Fitting a minibinder to a DUF5405 domain-containing protein

The site on this DUF5405 domain-containing protein from Enterobacterales poses a mixed chemical problem. Isoleucine-rich strands lie beside a helical surface bearing both aliphatic and polar side chains. A binder must cover hydrophobic surface without leaving buried polar groups short of hydrogen-bond partners.

Target sequence: MMIHISIGKEFVITSDSLQFILNQKKIAQKGSKAGEEWLDPIGYFPSLNQLVTELVNRHARNSTVTSIAGLAAEIGSIGKLCQEAFSKHHPKAQ

Starting 92-residue minibinder: PSVKERIEEVANEVPELVKGMPPDDKELVEVLAARLKQALKRDAEIAEKVAEIFVEVLNSIADETKDKNFKKSIKDHAKRLNKLKEELKAAQ

In silico complex, binder last:
């Protein structure tokens, strides 16, 4: 049997005949398929132990990013209101 | 018993828990249990991350499990592991 296991909302583990695949869940942005979920393969592993190693590494990175994103979200909710007022002047905000 | 000993006990229940899982699901859960026990010996922060993945995997398998008794067994195991994971995190 081929594996198909979701890990939270972000990842899905699948397999083919040769290896295990770590996929990131994505939502189609445009076109006739807009809003459809699709799987973006981001890693291929000969064993589940190696796949689990990558997941552990990504959880460490995601925790760091989540901390920074959490701080940015507090600042960003104020900045979003200001950004709507100051658009065009911020080099990257466009 | 210590938090680490209690987590190891939960991991040691995996051989019985995985009876009835599809082969690849069983292998994934067995890999996670082994990695958790190894991490507990070396690095509590890594053990916490492995436990977090383990809980998410168990919940995903439970959500796709139709047998209500088996589903409950998996969810109860995940709940116990998650509580111990939080205790491990607090002890850091």
């Amino acid at each position: 049997m081929m594996i198909h296991i979701s890990i939270g909302k972000e990842f899905v583990i699948t397999s083919d005949s040769l290896q295990f695949i770590l996929n990131q869940k994505k939502i189609a942005q445009k076109g006739s398929k807009a809003g459809e979920e699709w799987l973006d393969p981001i890693g291929y592993f000969p064993s589940l132990n190696q796949l689990v190693t990558e997941l552990v590494n990504r959880h460490a990175r995601n925790s760091t990013v989540t901390s920074i994103a959490g701080l940015a979200a507090e600042i960003g909710s104020i900045g979003k209101l200001c950004q709507e007022a100051f658009s065009k002047h911020h080099p990257k905000a466009q | 018993p210590s938090v680490k000993e209690r987590i190891e006990e939960v991991a040691n229940e995996v051989p019985e828990l995985v009876k009835g899982m599809p082969p690849d699901d069983k292998e994934l859960v067995e890999v996670l249990a082994a990695r958790l026990k190894q991490a507990l010996k070396r690095d509590a922060e890594i053990a916490e991350k492995v436990a977090e993945i383990f809980v998410e995997v168990l919940n995903s398998i439970a959500d796709e499990t139709k047998d209500k008794n088996f589903k409950k067994s998996i969810k109860d195991h995940a709940k116990r592991l998650n509580k111990l994971k939080e205790e491990l995190k607090a002890a850091q």

The binder initially meets the site through its second and third helices. All structures and binding effects here are computed, so experiments could disagree. Each trial mutates the baseline, meaning the best-ranked binder so far.

1. Together, p.Asp25Ala, p.Ile46Met, p.Ile53Leu and p.Glu56Asp have essentially no predicted effect on binding. Met46 gains packing against target Val56, but Leu53 gives up that same contact, and Asp56 only grazes target Ile7, which the longer glutamate lies against. Position 25 stays marginal, and some packing elsewhere disappears. Gains and losses may cancel, and the baseline stays.

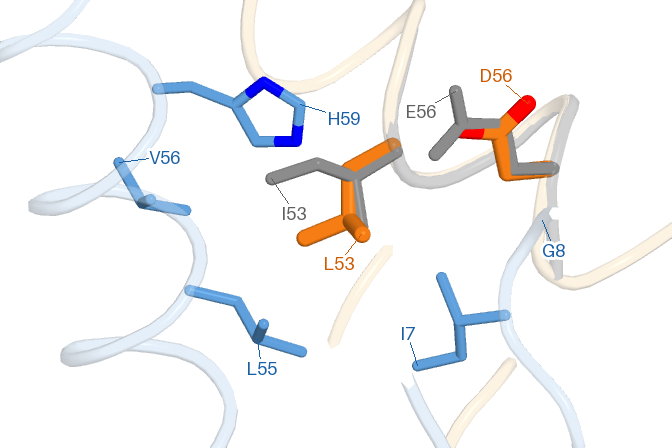
Mutations p.Ile53Leu and p.Glu56Asp near target Ile7, Leu55, Val56 and His59, with old side chains gray, new ones orange and target residues blue. The close-ups each come from a single predicted structure, whose polar contacts are dashed; only those that persist from model to model count as bonds in the text.

2. The predicted effect of p.Val57Ala is favorable. Valine in the third helix rests on target Ile5 and Ile7, whereas alanine scarcely reaches them. Meanwhile, binder Lys49 picks up target Ala60 and binder Glu56 picks up target Gly8, although binder Val31 loses target Leu48. A smaller side chain may let the helix settle more comfortably against the strand. Ala57 is carried forward.

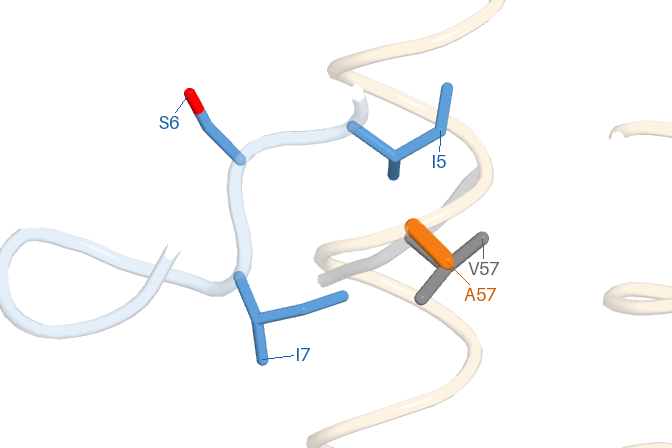
The p.Val57Ala site beside target Ile5, Ser6 and Ile7.

3. Combining p.Pro23Ala, p.Glu27Gly, p.Lys49Met and p.Ile53Arg seems to diminish predicted affinity sharply. No reliable bound structure emerges. In the baseline, Glu27 contacts target Leu48, Lys49 hydrogen-bonds to target Ser63, and Ile53 sits among target Ile7, Leu55, Val56 and His59. Burying arginine in that largely hydrophobic patch is a plausible cause, but it is not tested alone.

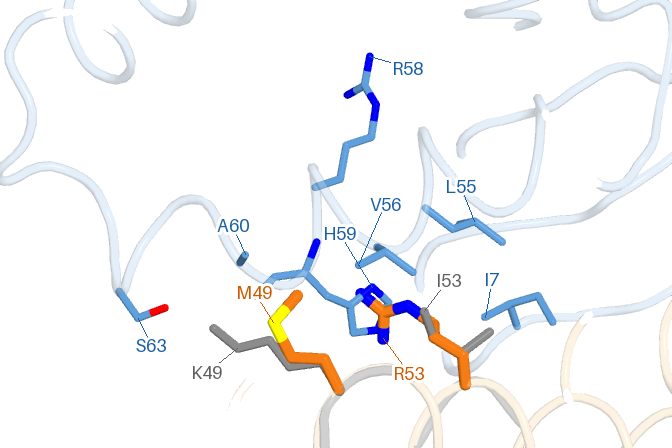
Mutations p.Ile53Arg and p.Lys49Met overlaid on the baseline pose near target Leu55, Val56, His59 and Ser63.

4. The computed verdict on p.Val31Leu, p.Lys49Leu, p.Glu56Tyr and p.Ala57Leu is greatly reduced binding. Baseline positions 31 and 49 face the target's helical surface, while 56 and 57 face its strand around Ile7. The variant cannot be placed with confidence. Crowding by Leu57 would fit alanine's advantage over valine, though any of the mutations could contribute.

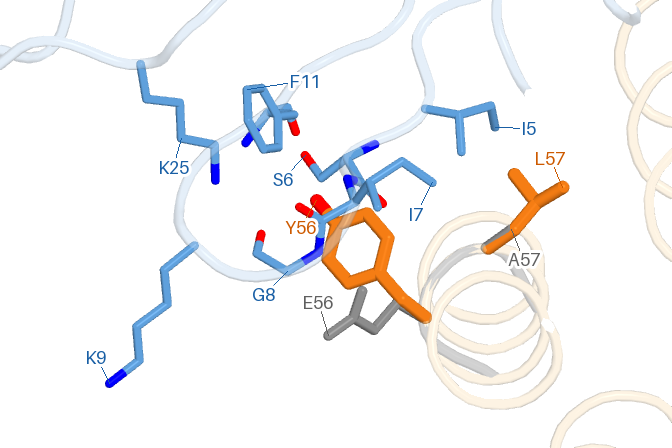
Mutations p.Glu56Tyr and p.Ala57Leu overlaid on the baseline pose along target Ile5 to Lys9.

5. Compared with the baseline, the binder carrying p.Ser60Val shows a large loss of predicted affinity. Binder Ser60 lies against target Ser6 and hydrogen-bonds to its backbone. Valine has no hydroxyl and branches close to the helix, so it probably both removes the bond and crowds the strand. Its own contacts are too uncertain to read.

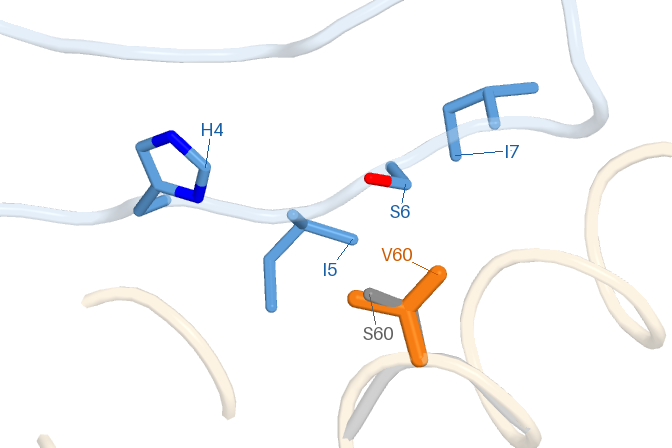
Mutation p.Ser60Val overlaid on the baseline pose beside target His4 to Ile7.

6. For p.Val31Phe, p.Arg35His, p.Glu56Ile and p.Ser60Gln, the binding prediction is strongly unfavorable. The set alters Val31's packing site, Glu56 beside target Ile7, and the residues that hydrogen-bond to target Asn49, Thr53 and Ser6. Glutamine is polar but may be too long to stand in for Ser60. With several changes and no trustworthy complex, the cause stays open.

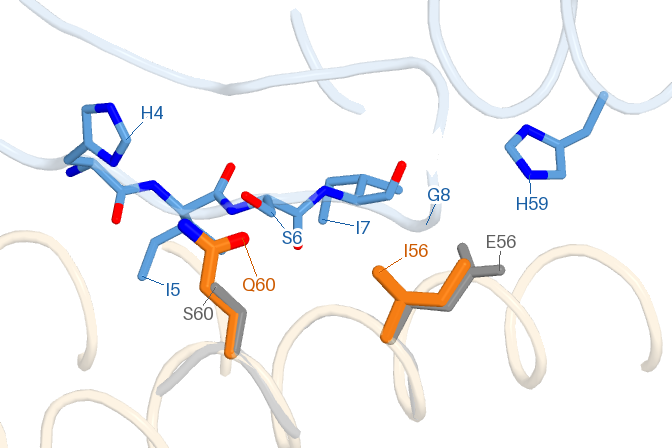
Mutations p.Glu56Ile and p.Ser60Gln overlaid on the baseline pose near target Ser6, Ile7 and Gly8.

7. The modelled effect of p.Val31Leu, p.Glu45Leu, p.Glu56Tyr and p.Ser60Leu on binding is highly unfavorable. Binder Glu45 has no stable target contact to lose, but the other positions all belong to the interface. No dependable pose results. Replacing Ser60 with a hydrophobic residue could be enough, judging by valine.

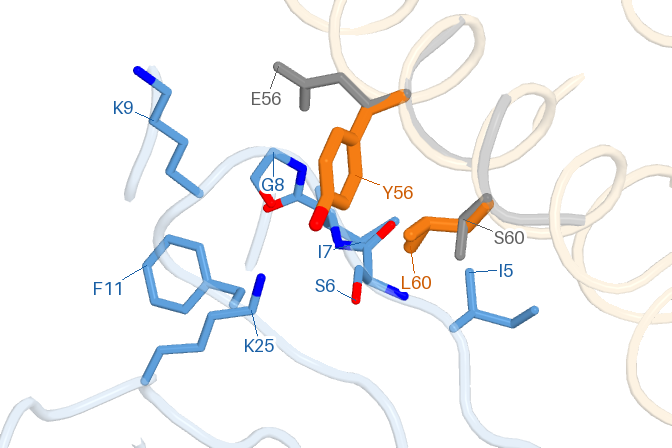
Mutations p.Glu56Tyr and p.Ser60Leu overlaid on the baseline pose along target Ile5 to Lys9.

8. On its own, p.Ser60Met seems to diminish predicted affinity severely. The binding mode becomes uncertain, and methionine cannot reproduce a hydroxyl's bond to the target Ser6 backbone. Because methionine is flexible and unbranched, branching alone is unlikely to explain this position's behavior. Small size, hydrogen bonding or both appear to matter.

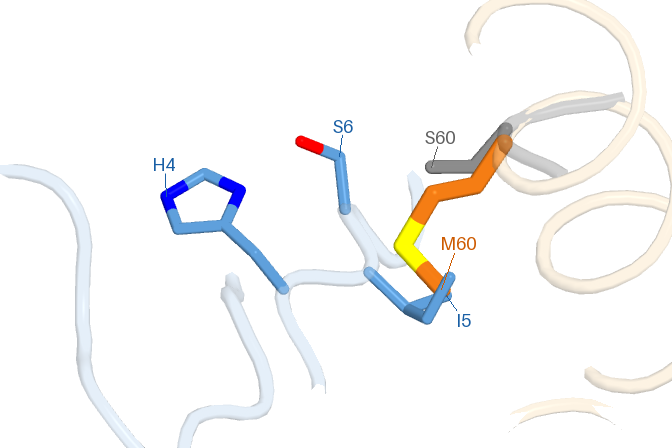
Mutation p.Ser60Met overlaid on the baseline pose beside target His4, Ile5 and Ser6.

9. The computed verdict on p.Asp25Thr is roughly unchanged binding. Aspartate in the second helix leans on target Ile5, while threonine only brushes target Ile3 and Ile5. Binder Leu28 also loses target Ile3. These contacts apparently count for little, and Asp25 stays.

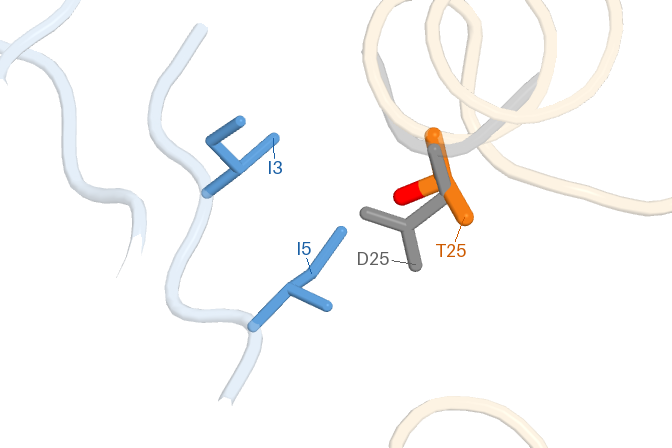
The p.Asp25Thr site beside target Ile3 and Ile5.

10. Relative to the baseline, the binder carrying p.Glu64Gln shows a gain in predicted affinity. Glutamate only skims target His4 and Ile5, whereas glutamine hydrogen-bonds to the His4 backbone. An amide can donate a hydrogen bond as well as accept one, which probably suits this strand better than a carboxylate does. Gln64 joins the baseline.

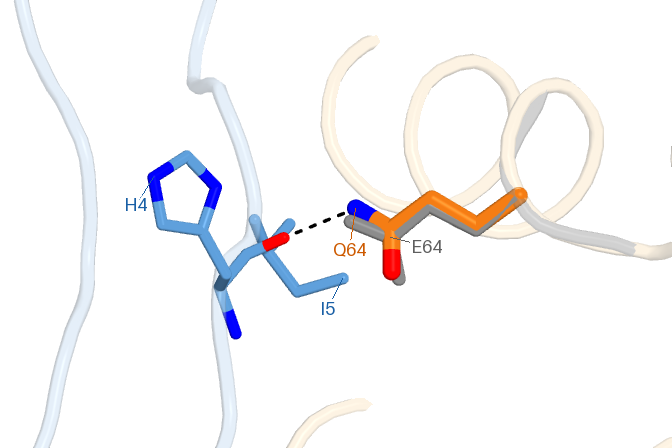
Mutation p.Glu64Gln beside target His4 and Ile5, with the old binder superposed on the new pose.

11. For p.Asp24Gly, p.Lys49Ile, p.Phe54Met and p.Glu56Asp, the binding prediction is favorable. Ile49 keeps lysine's contacts with target His59 and Ala60 and adds target Val56. Asp56 stays against target Ile7 and gains a hydrogen bond to the target Gly8 backbone. Gly24 gives up packing on target Ile3 and Phe20, and position 54 remains outside the interface. The new contacts may outweigh the losses, but no single mutation can be credited. All four are kept.

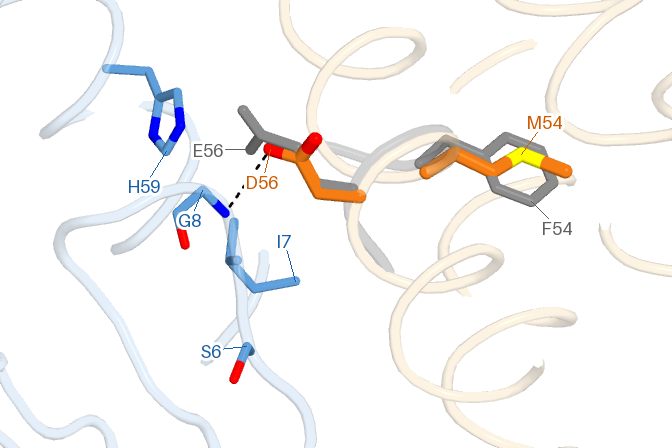
Mutations p.Glu56Asp and p.Phe54Met, shown with target Ser6, Ile7, Gly8 and His59.

12. The expected effect of p.Asp25Leu, p.Glu27Phe, p.Ile46Val and p.Ile53Leu on binding is very unfavorable. In the baseline, Glu27 touches target Leu48, and Ile46 and Ile53 both cover target Val56. The variant has no credible pose. Leu53 also appears in the neutral first trial, so it is not obviously responsible, and the contacts do not identify a cause.

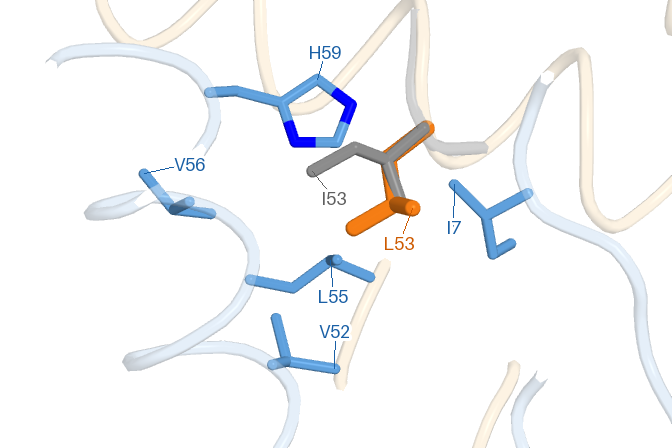
Mutation p.Ile53Leu overlaid on the baseline pose among target Ile7, Leu55, Val56 and His59.

13. Combining p.Arg35His, p.Asp43Ser, p.Val55Ile and p.Phe70Leu seems to leave predicted affinity intact. His35 keeps a hydrogen bond to target Asn49, loses arginine's bonds to that residue's backbone and to target Thr53, and gains packing on target Ile78 and Cys82. Ser43 grazes target Leu71, while binder positions 55 and 70 make no lasting contact. New packing may offset the lost bonds. The baseline is retained.

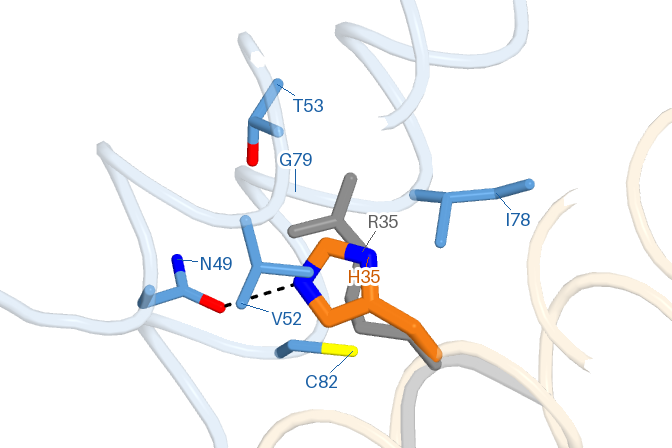
Mutation p.Arg35His near target Asn49, Thr53, Ile78 and Cys82, with the old binder superposed on the new pose.

14. The computed verdict on p.Pro22Val, p.Pro23Asn, p.Leu32Trp and p.Ser60Tyr is much weaker binding. Baseline Pro23 touches target Met1, Leu32 meets target Val52, and Ser60 bonds to the strand. Large aromatics at the latter two positions could obstruct the fit, though the modelled complex is too uncertain to confirm this.

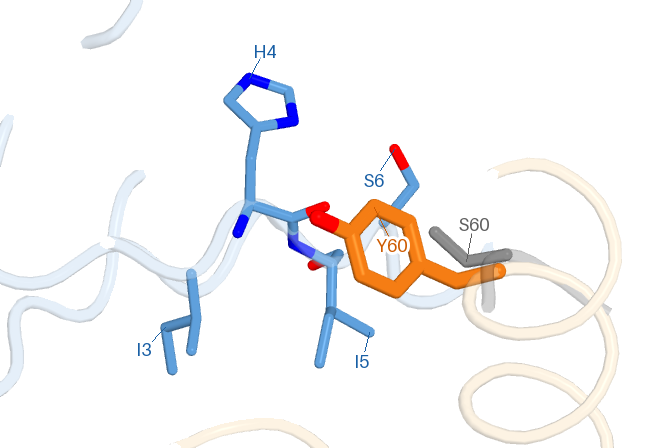
Mutation p.Ser60Tyr overlaid on the baseline pose along target Ile3 to Ser6.

15. Against the baseline, the binder carrying p.Ile49Leu shows no real change in predicted affinity. Leucine holds on to target His59 and Ala60 but loses target Val56. Either aliphatic shape appears adequate, suggesting that this particular contact is dispensable. Ile49 stays.

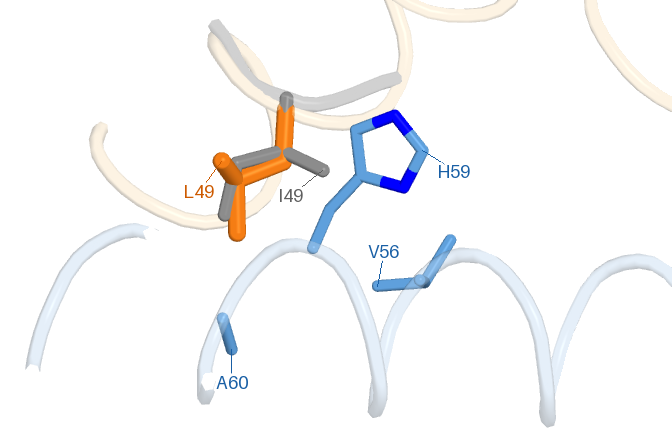
The p.Ile49Leu site beside target Val56, His59 and Ala60.

16. For p.Val31Ser, the binding prediction is strongly unfavorable. Valine nestles among target Leu48, Asn49 and Val52. With serine, the binder shifts and position 31 makes only a glancing contact with target Leu81. A small polar side chain probably cannot supply the hydrophobic packing that seats the second helix.

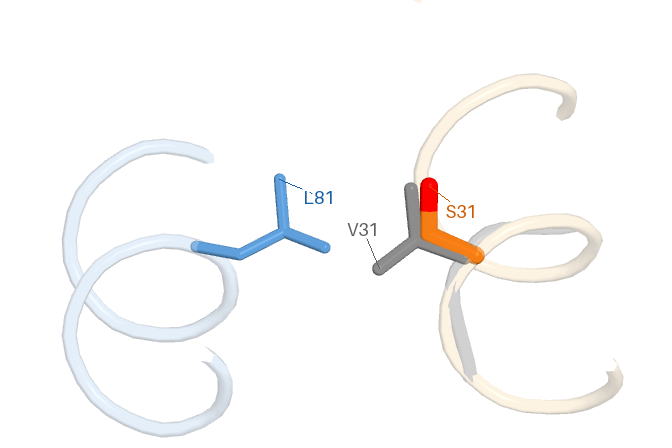
Mutation p.Val31Ser near target Leu81, with the old binder superposed on the new pose.

17. The modelled effect of p.Asp56Ile on binding is highly unfavorable. Aspartate contacts target Ile7 and hydrogen-bonds to the target Gly8 backbone, while isoleucine yields no convincing pose. Glutamate is tolerated in earlier baselines without that bond, so lost polarity or added branching may matter beyond the bond itself.

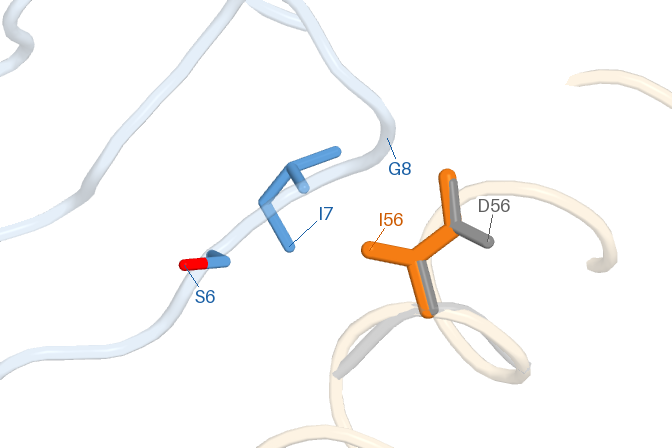
Mutation p.Asp56Ile overlaid on the baseline pose beside target Ser6, Ile7 and Gly8.

The best design is the baseline from trial 11, carrying p.Asp24Gly, p.Lys49Ile, p.Phe54Met, p.Glu56Asp, p.Val57Ala and p.Glu64Gln. It ranks far above the start, and its interface is predicted with confidence.

Final sequence: PSVKERIEEVANEVPELVKGMPPGDKELVEVLAARLKQALKRDAEIAEIVAEIMVDALNSIADQTKDKNFKKSIKDHAKRLNKLKEELKAAQ

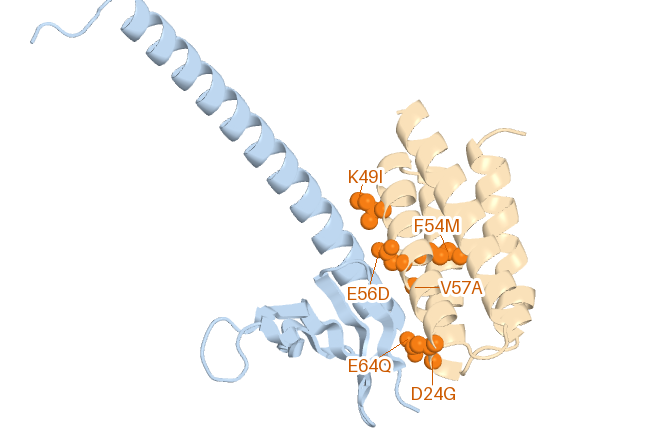
The final complex, with the target pale blue, the binder pale orange and side chains that differ from the start as orange spheres.

The predictions favor an aliphatic center bordered by polar groups that meet the target's backbone. On the binder's second helix, Leu28, Val31 and Leu32 cover target Ile5, Ile13, Leu48 and Val52, with Val31 the best supported by a single mutation. Binder Arg35 bonds to target Asn49 and Thr53, although histidine is tolerated in one combination. On the third helix, Ile46, Ile49 and Ile53 cover the patch around target Val56, and leucine serves about as well at 49.

Along the target's strand and adjoining loop, the models favor a small Ala57, with binder Asp56, Ser60 and Gln64 hydrogen-bonding to the backbone of target Gly8, Ser6 and His4, respectively. They argue against larger or hydrophobic replacements for Ser60, isoleucine at binder position 56, extra bulk at 57 and serine at 31. Arginine at binder position 53 is also suspect, though that evidence comes only from a combined trial.